The target is a cupin domain-containing protein from Pantoea, with the sequence: MKPVLFTAQQQQDLSPWEPIASPLSEPCSMHRAAETEIAQYPGTSMGIWDCTPGIWRRGLMQREYCYFLSGHCFFTPDGGETLEIKAGDSIFFPQQTHGTWDVRETVRKAFFIMGDQPV

The starting binder is a nanobody, numbered sequentially along its chain: QVQLQESGGGSVQAGGSLKLSCAASGRTFSRLSVGWFRQAPGQDREFVATILYNGGTYYADSVKGRFTISRDNAKNTGYLQMNSLKPEDTAVYYCAAVSGNSGPLPEDYLYWGQGTQVTVSS

Computed backbone of the complex, before any changes:
Amino acid sequence: MKPVLFTAQQQQDLSPWEPIASPLSEPCSMHRAAETEIAQYPGTSMGIWDCTPGIWRRGLMQREYCYFLSGHCFFTPDGGETLEIKAGDSIFFPQQTHGTWDVRETVRKAFFIMGDQPV
Amino acid sequence: QVQLQESGGGSVQAGGSLKLSCAASGRTFSRLSVGWFRQAPGQDREFVATILYNGGTYYADSVKGRFTISRDNAKNTGYLQMNSLKPEDTAVYYCAAVSGNSGPLPEDYLYWGQGTQVTVSS
Repeated sequence: MKPVLFTAQQQQDLSPWEPIASPLSEPCSMHRAAETEIAQYPGTSMGIWDCTPGIWRRGLMQREYCYFLSGHCFFTPDGGETLEIKAGDSIFFPQQTHGTWDVRETVRKAFFIMGDQPV
Repeated sequence: QVQLQESGGGSVQAGGSLKLSCAASGRTFSRLSVGWFRQAPGQDREFVATILYNGGTYYADSVKGRFTISRDNAKNTGYLQMNSLKPEDTAVYYCAAVSGNSGPLPEDYLYWGQGTQVTVSS
């Protein structure tokens, strides 16, 4: 198996802006991503993600590591304490995390989504 | 914009099988995560299964081992194979989709089909 390089040029190939599925505020947060899959590990990918200000609900199936490059936001897991996230912070999401995002300044994060279980 | 159209619903005896289809149009299907939800009368929509754009599959505990979610990106179609059906599986089944990763809640999906009825008789 070989390393997978995700170049700065590939990171500029961002998807169109799309509204968040479950907004709790107006105007609705918009998000976009550039992503590459790690074919050797099914369900695994890495990428760049942008999100504009807003409050919204999010559930995640897969474990995900994120490093925030810019912006300012909060994440409140259901039943848990609110986490403040600033540029330079990292966060790990366990599988099946549910919670509320409160994005105060447009964020950009690098993410790594870990495939859960080989079939 | 994505439009979703379910098909394959109907009536079946307990222990029987049905295969639901979810045809997508309007955007590249391979970038969509596809989920199936169901709603029985007087209840909230319940998560059934999701197949993520990257191939990961997830199931509600109540259907594990009996239902199989799959996709055919060439045909822009997702599938839910339902085996060993029980009367408790009677519901309207909804296909849902969102670009990129998703979760097990209805709020994790942006696009929705109109639903297809599944009825399981004793």

All structures and binding outcomes described here are computed predictions, not measurements.

## Mutant 1

The binder's CDR3 receives N101->I/P104->V/E107->S. Originally, N101 contacts target R58 and I113, P104 rests on target M61 and H98, and E107 touches target S22 and pairs with target R57. Predicted affinity falls, leaving the starting design as the incumbent. No reliable pose emerges, so the loss of the salt-bridging acid is only one possible cause.

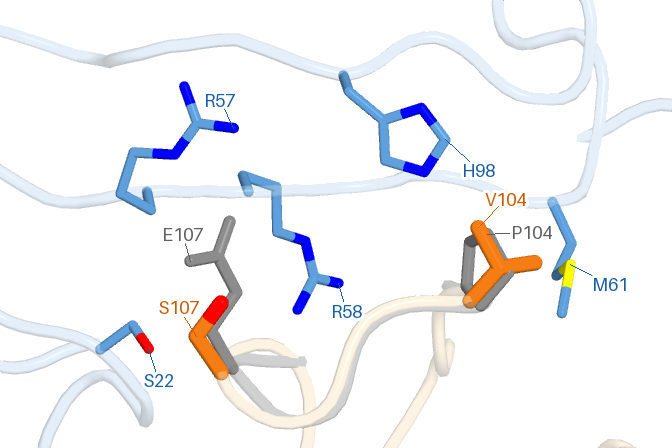
E107->S/P104->V overlaid on the earlier pose, with old side chains gray, new ones orange, and target S22, R57, M61 and H98 blue. Only one of the repeated predictions is pictured each time, with dashes for its possible hydrogen bonds; only those that persist from model to model count as bonds in the text.

## Mutant 2

P104->K alone replaces the proline lying against target M61 and H98. The mutant outperforms the starting design in silico and becomes the incumbent. Lysine keeps only the M61 contact, so the contacts do not explain the gain; altered loop flexibility may contribute.

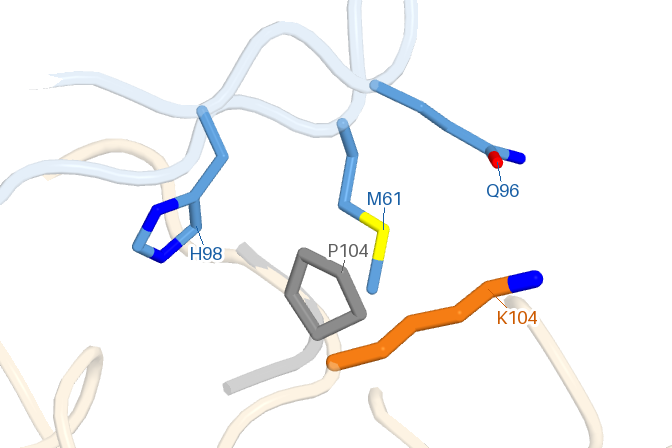
P104->K beside target M61, Q96 and H98.

## Mutant 3

In S102->T/G103->A/L105->V, the serine being replaced shares a backbone hydrogen bond with target M61, the glycine grazes target G59 and M61, and the leucine rests on target H98. Predicted affinity decreases. T102 keeps the bond and A103 meets target G59, L60 and H98, but V105 scarcely reaches H98, and binder F47 and L52 leave target M61. The lost hydrophobic packing may outweigh the new.

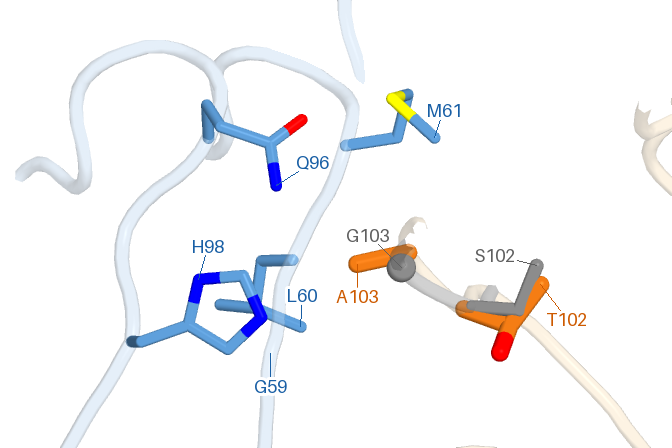
G103->A/S102->T with target G59, L60, M61 and H98.

## Mutant 4

S102->E puts an acid in place of the serine bonded to the target M61 backbone. The swap is predicted to destabilize the complex. Glutamate only brushes target R58, G59 and M61, and the backbone bond disappears, as do the contacts of binder F47 with target M61 and binder Y53 with target S45. In this loop, the acid apparently finds no compensating partner.

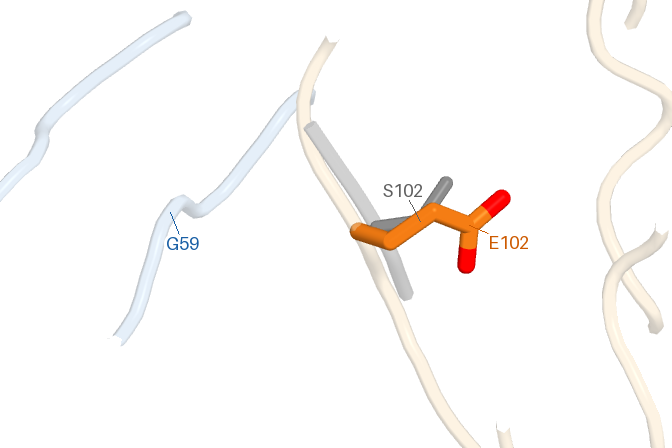
S102->E near target G59.

## Mutant 5

N101->H replaces an asparagine that leans on target L60 and bonds through its backbone to target R58. Predicted affinity is essentially unchanged, and the incumbent stays. Histidine preserves both contacts, reaches target M61 and hydrogen-bonds to target Q62, gains perhaps offset by binder Y53 losing its bond to target S45.

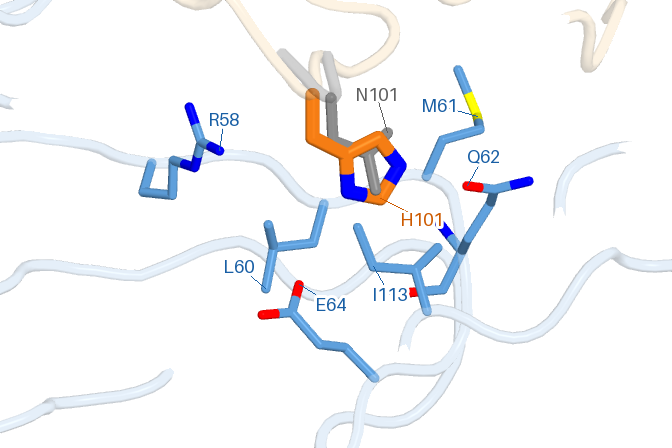
N101->H among target R58, L60, M61 and Q62.

## Mutant 6

N54->S/L105->R/E107->K spans two loops. N54 in CDR2 hydrogen-bonds to target G43 and Q62, while L105 and E107 contact target H98, and E107 also pairs with target R57. Predicted affinity falls sharply, and the binder cannot be placed with confidence. Positive charges near R57 may be repelled, although the shortened residue 54 could also be responsible.

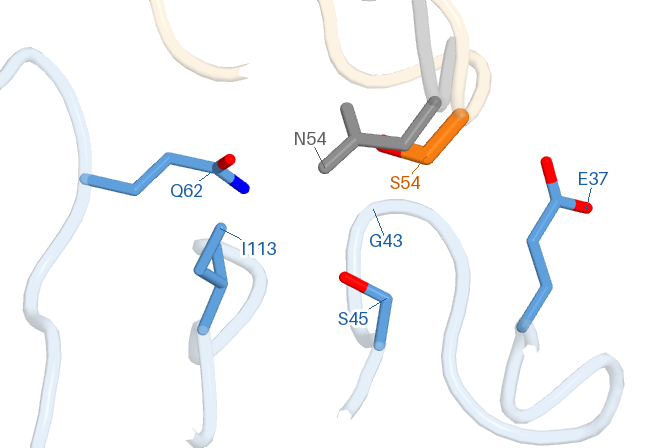
N54->S with target E37, G43, S45 and Q62.

## Mutant 7

Y58->R exchanges a CDR2 tyrosine that lies on target M61 and hydrogen-bonds to target D116. This mutant underperforms in silico. The arginine still touches M61, bonds to its backbone and forms a salt bridge with D116, so the contacts offer no clear explanation. An aromatic ring may simply suit the methionine better than a flexible charged chain.

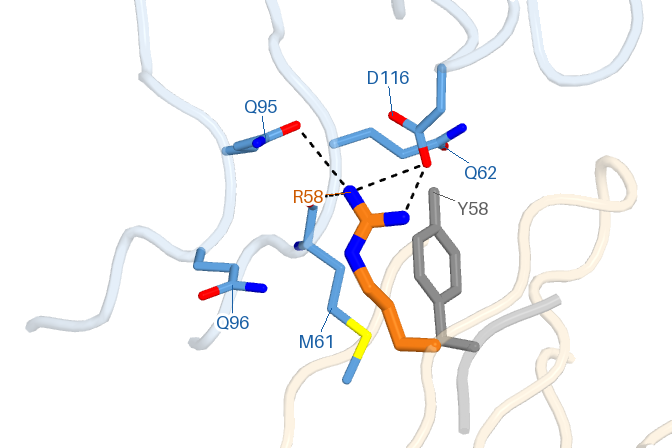
Binder Y58->R beside target M61, Q62 and D116.

## Mutant 8

G55->N/S102->E/K104->P alters a CDR2 glycine with no stable contact, together with the serine and lysine that both engage target M61. Predicted affinity rises markedly, making this the incumbent. N55 skims target E37, P42 and G43, while P104 sits against target M61 and Q96. E102 now forms a salt bridge with target R58 and bonds to the target G59 backbone. Binder N54, Y58 and N101 also gain contacts, though a few others are lost.

Glutamate alone was unfavorable, and lysine had earlier beaten proline, so these swaps appear to depend on context. Proline may orient the acid toward R58, but no single swap can be credited.

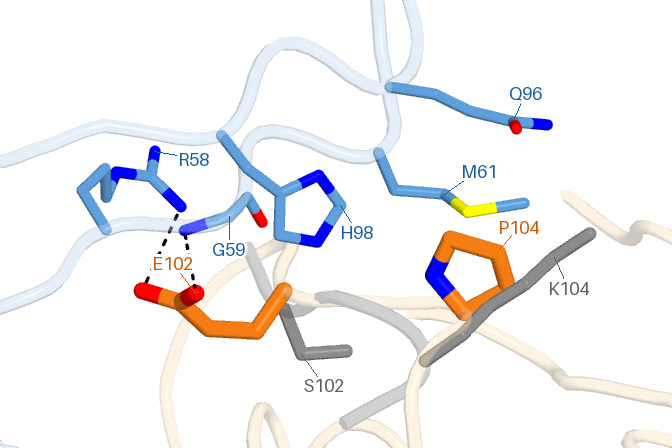
S102->E/K104->P with target R58, G59, M61 and Q96.

## Mutant 9

G103->Y adds a ring where the binder's backbone bonds to that of target G59. The swap is predicted to destabilize the complex severely. Tyrosine reaches target M61, but the G59 bond is gone, along with the bonds from binder N101 and E102 to the target backbone. The loop probably lacks room for such bulk.

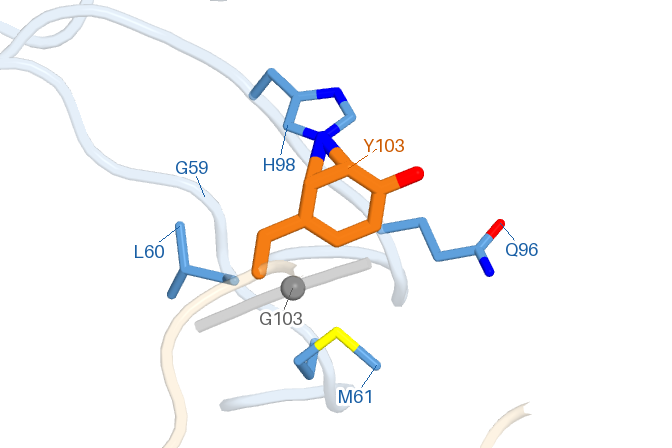
G103->Y near target G59, L60 and M61.

## Mutant 10

L52->Y/L105->H/D108->N replaces a CDR2 leucine resting on target M61 and Q62 and two CDR3 residues contacting target H98, the aspartate through a hydrogen bond. The mutant underperforms by a wide margin in silico and has no dependable pose. Rings may fit poorly in the leucine sites, or the lost charge may matter.

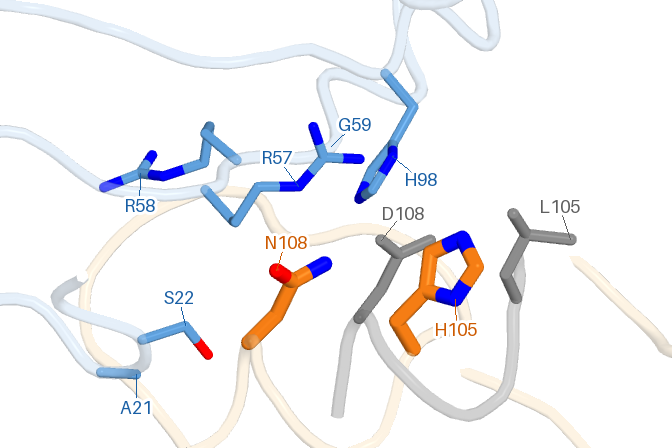
D108->N/L105->H with target R57, R58, G59 and H98.

## Mutant 11

E102->Y removes the acid that pairs with target R58 and bonds to the target G59 backbone. Predicted affinity decreases. Tyrosine lies against R58 but makes neither polar interaction, and the bonds of binder N101 rearrange. Packing alone seems a poor substitute for charge pairing here.

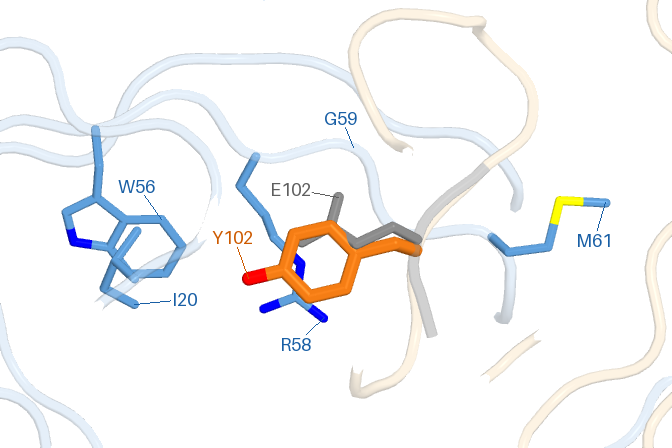
E102->Y beside target W56, R58 and G59.

## Mutant 12

N101->H recurs, now replacing an asparagine that hydrogen-bonds to target R58, Q62 and the M61 backbone. Predicted affinity holds roughly level, and the swap is not kept. Histidine settles against target H31, A33 and W49, and binder N54, N55 and S99 gain hydrogen bonds. Binder E102 and G103 lose their bonds to target G59, and E102 its salt bridge to target R58, so gains and losses plausibly cancel.

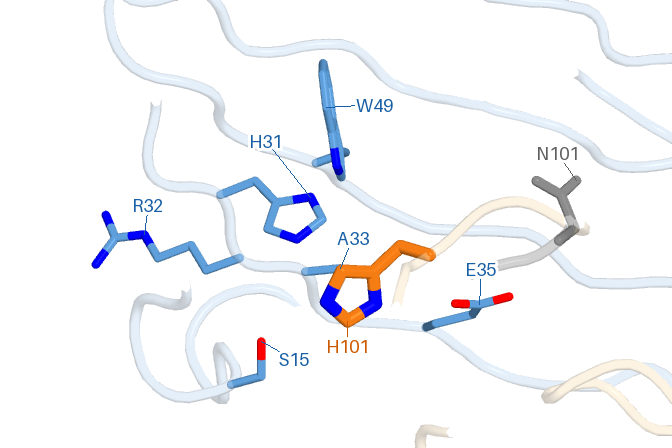
N101->H near target H31, A33 and W49, with the old binder overlaid on the new pose.

## Mutant 13

F29->Y/R31->K/N101->H combines the same asparagine swap with two in CDR1, where binder F29 has no stable contact and binder R31 only grazes target E18. Predicted affinity increases, and all three swaps enter the incumbent. H101 again meets target H31, A33 and W49, with the same rearranged bonds, while Y29 and K31 make no lasting contact. Comparison with mutant 12 points to the CDR1 pair, for reasons the contacts do not reveal.

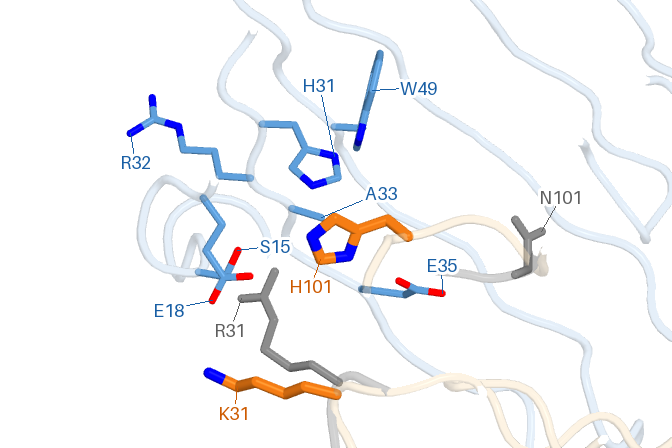
N101->H/R31->K near target E18, H31, A33 and W49, with the old binder overlaid on the new pose.

## Mutant 14

N54->G deletes a side chain that touches target E37 and hydrogen-bonds to target S45, Q62 and the G43 backbone. Predicted affinity falls steeply. Glycine makes only a backbone bond to G43, the binder shifts, and its Y53 and N55 lose their bonds to target E35 and E37. New CDR3 bonds appear not to compensate, suggesting that the asparagine anchors CDR2.

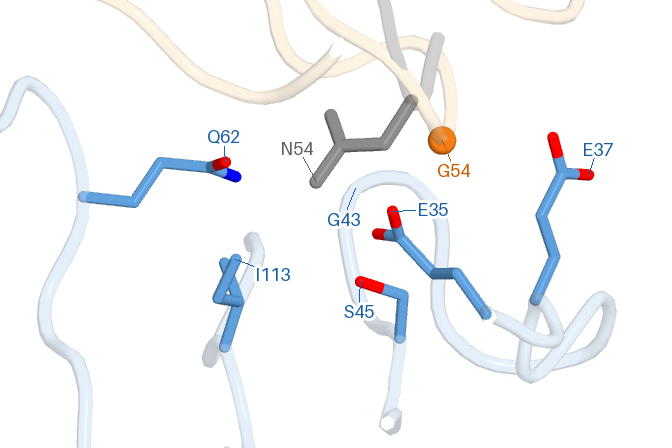
N54->G with target E37, G43, S45 and Q62.

## Mutant 15

Y53->M/N54->Y/P104->G changes that asparagine, the tyrosine bonded to target E35, and a proline now only skimming target R58, G59 and M61. The combination is predicted to destabilize the complex greatly. In a shifted pose, Y54 spreads over target E35, E37, G43 and S45, while M53 and G104 hardly engage. Lost side-chain hydrogen bonds in CDR2 are a likely cause, though a looser CDR3 may contribute.

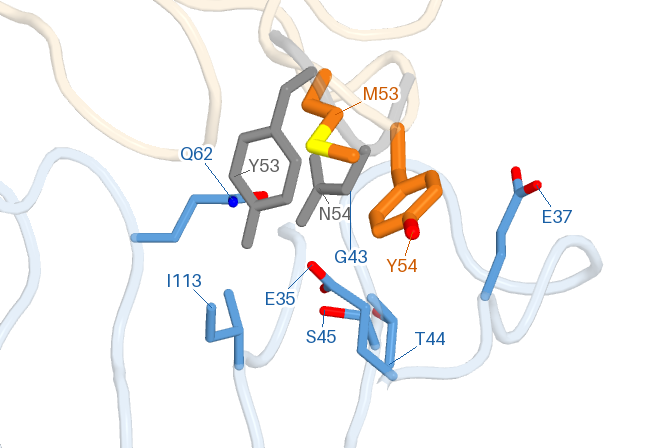
N54->Y/Y53->M beside target E35, E37, G43 and S45.

## Mutant 16

N55->T/E102->M/G103->D affects an asparagine bonded to target E37, a glutamate now paired with target K109, and a glycine bonded to the target M61 backbone. In silico, the mutant underperforms heavily, and its placement is uncertain. Methionine cannot form the salt bridge and aspartate may crowd the backbone contact, but the effects cannot be separated.

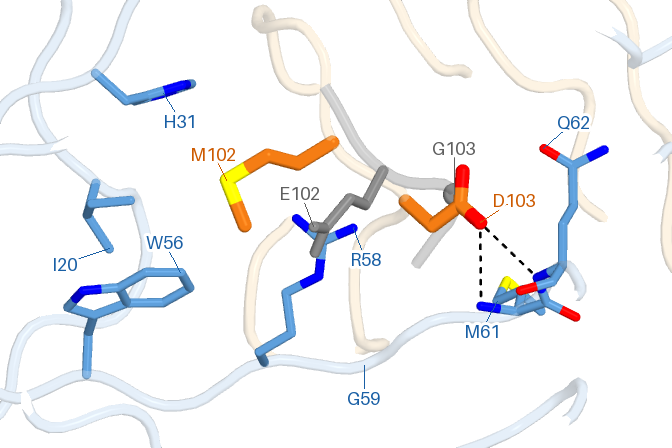
E102->M/G103->D with target R58, G59, M61 and Q62.

## Mutant 17

G56->K/G103->S/D108->K replaces a CDR2 glycine grazing target G43, the glycine bonded to target M61, and an aspartate that rests on target R58 and bonds to target G59 and H98. Predicted affinity decreases sharply. No trustworthy pose results; charge reversal beside R58 and crowding at binder position 103 are both plausible causes.

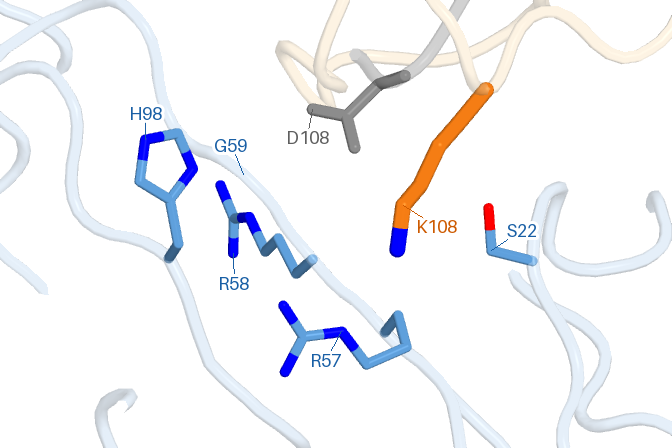
D108->K near target R57, R58, G59 and H98.

## What the target favors

The best design is mutant 13, which carries F29->Y/R31->K/G55->N/N101->H/S102->E and far outperforms the starting nanobody in silico, with a confidently modelled interface: QVQLQESGGGSVQAGGSLKLSCAASGRTYSKLSVGWFRQAPGQDREFVATILYNNGTYYADSVKGRFTISRDNAKNTGYLQMNSLKPEDTAVYYCAAVSGHEGPLPEDYLYWGQGTQVTVSS

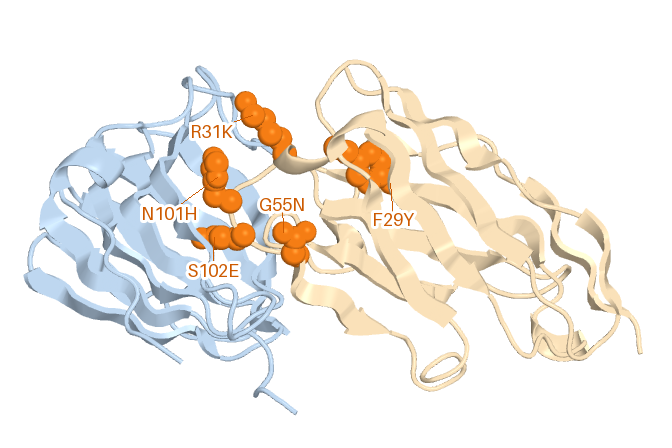
The final complex, with the target pale blue, the binder pale orange, and side chains that differ from the start as orange spheres.

The predictions favor an interface carried by CDR2 and CDR3. In CDR2, they favor hydrogen-bonding side chains: Y53 for target E35, N55 for target E37 and, most clearly, N54 for target G43, S45 and Q62. Aliphatic L52 and aromatic Y58 of the binder cover target M61 and Q62.

In CDR3, they favor glycine at 103, which allows a close backbone approach, and leucine at 105 against target M61 and H98. Acids at 102, 107 and 108 suit a target surface bearing R57, R58, H98 and K109, although E102 depends on its surroundings, and positions 105, 107 and 108 were changed only alongside others. Position 101 accepts asparagine or histidine, and 104 takes proline or lysine according to context. At the edges, binder R27 pairs with target E18 and binder L110 rests on target A21, both untested.

The predictions disfavor removing the amide at 54, adding bulk at 103, exchanging the ring at 58 for arginine, and combinations that put positive charge at 105, 107 or 108. They also favor judging swaps in context, since one that lowers predicted affinity alone can belong to a combination that raises it.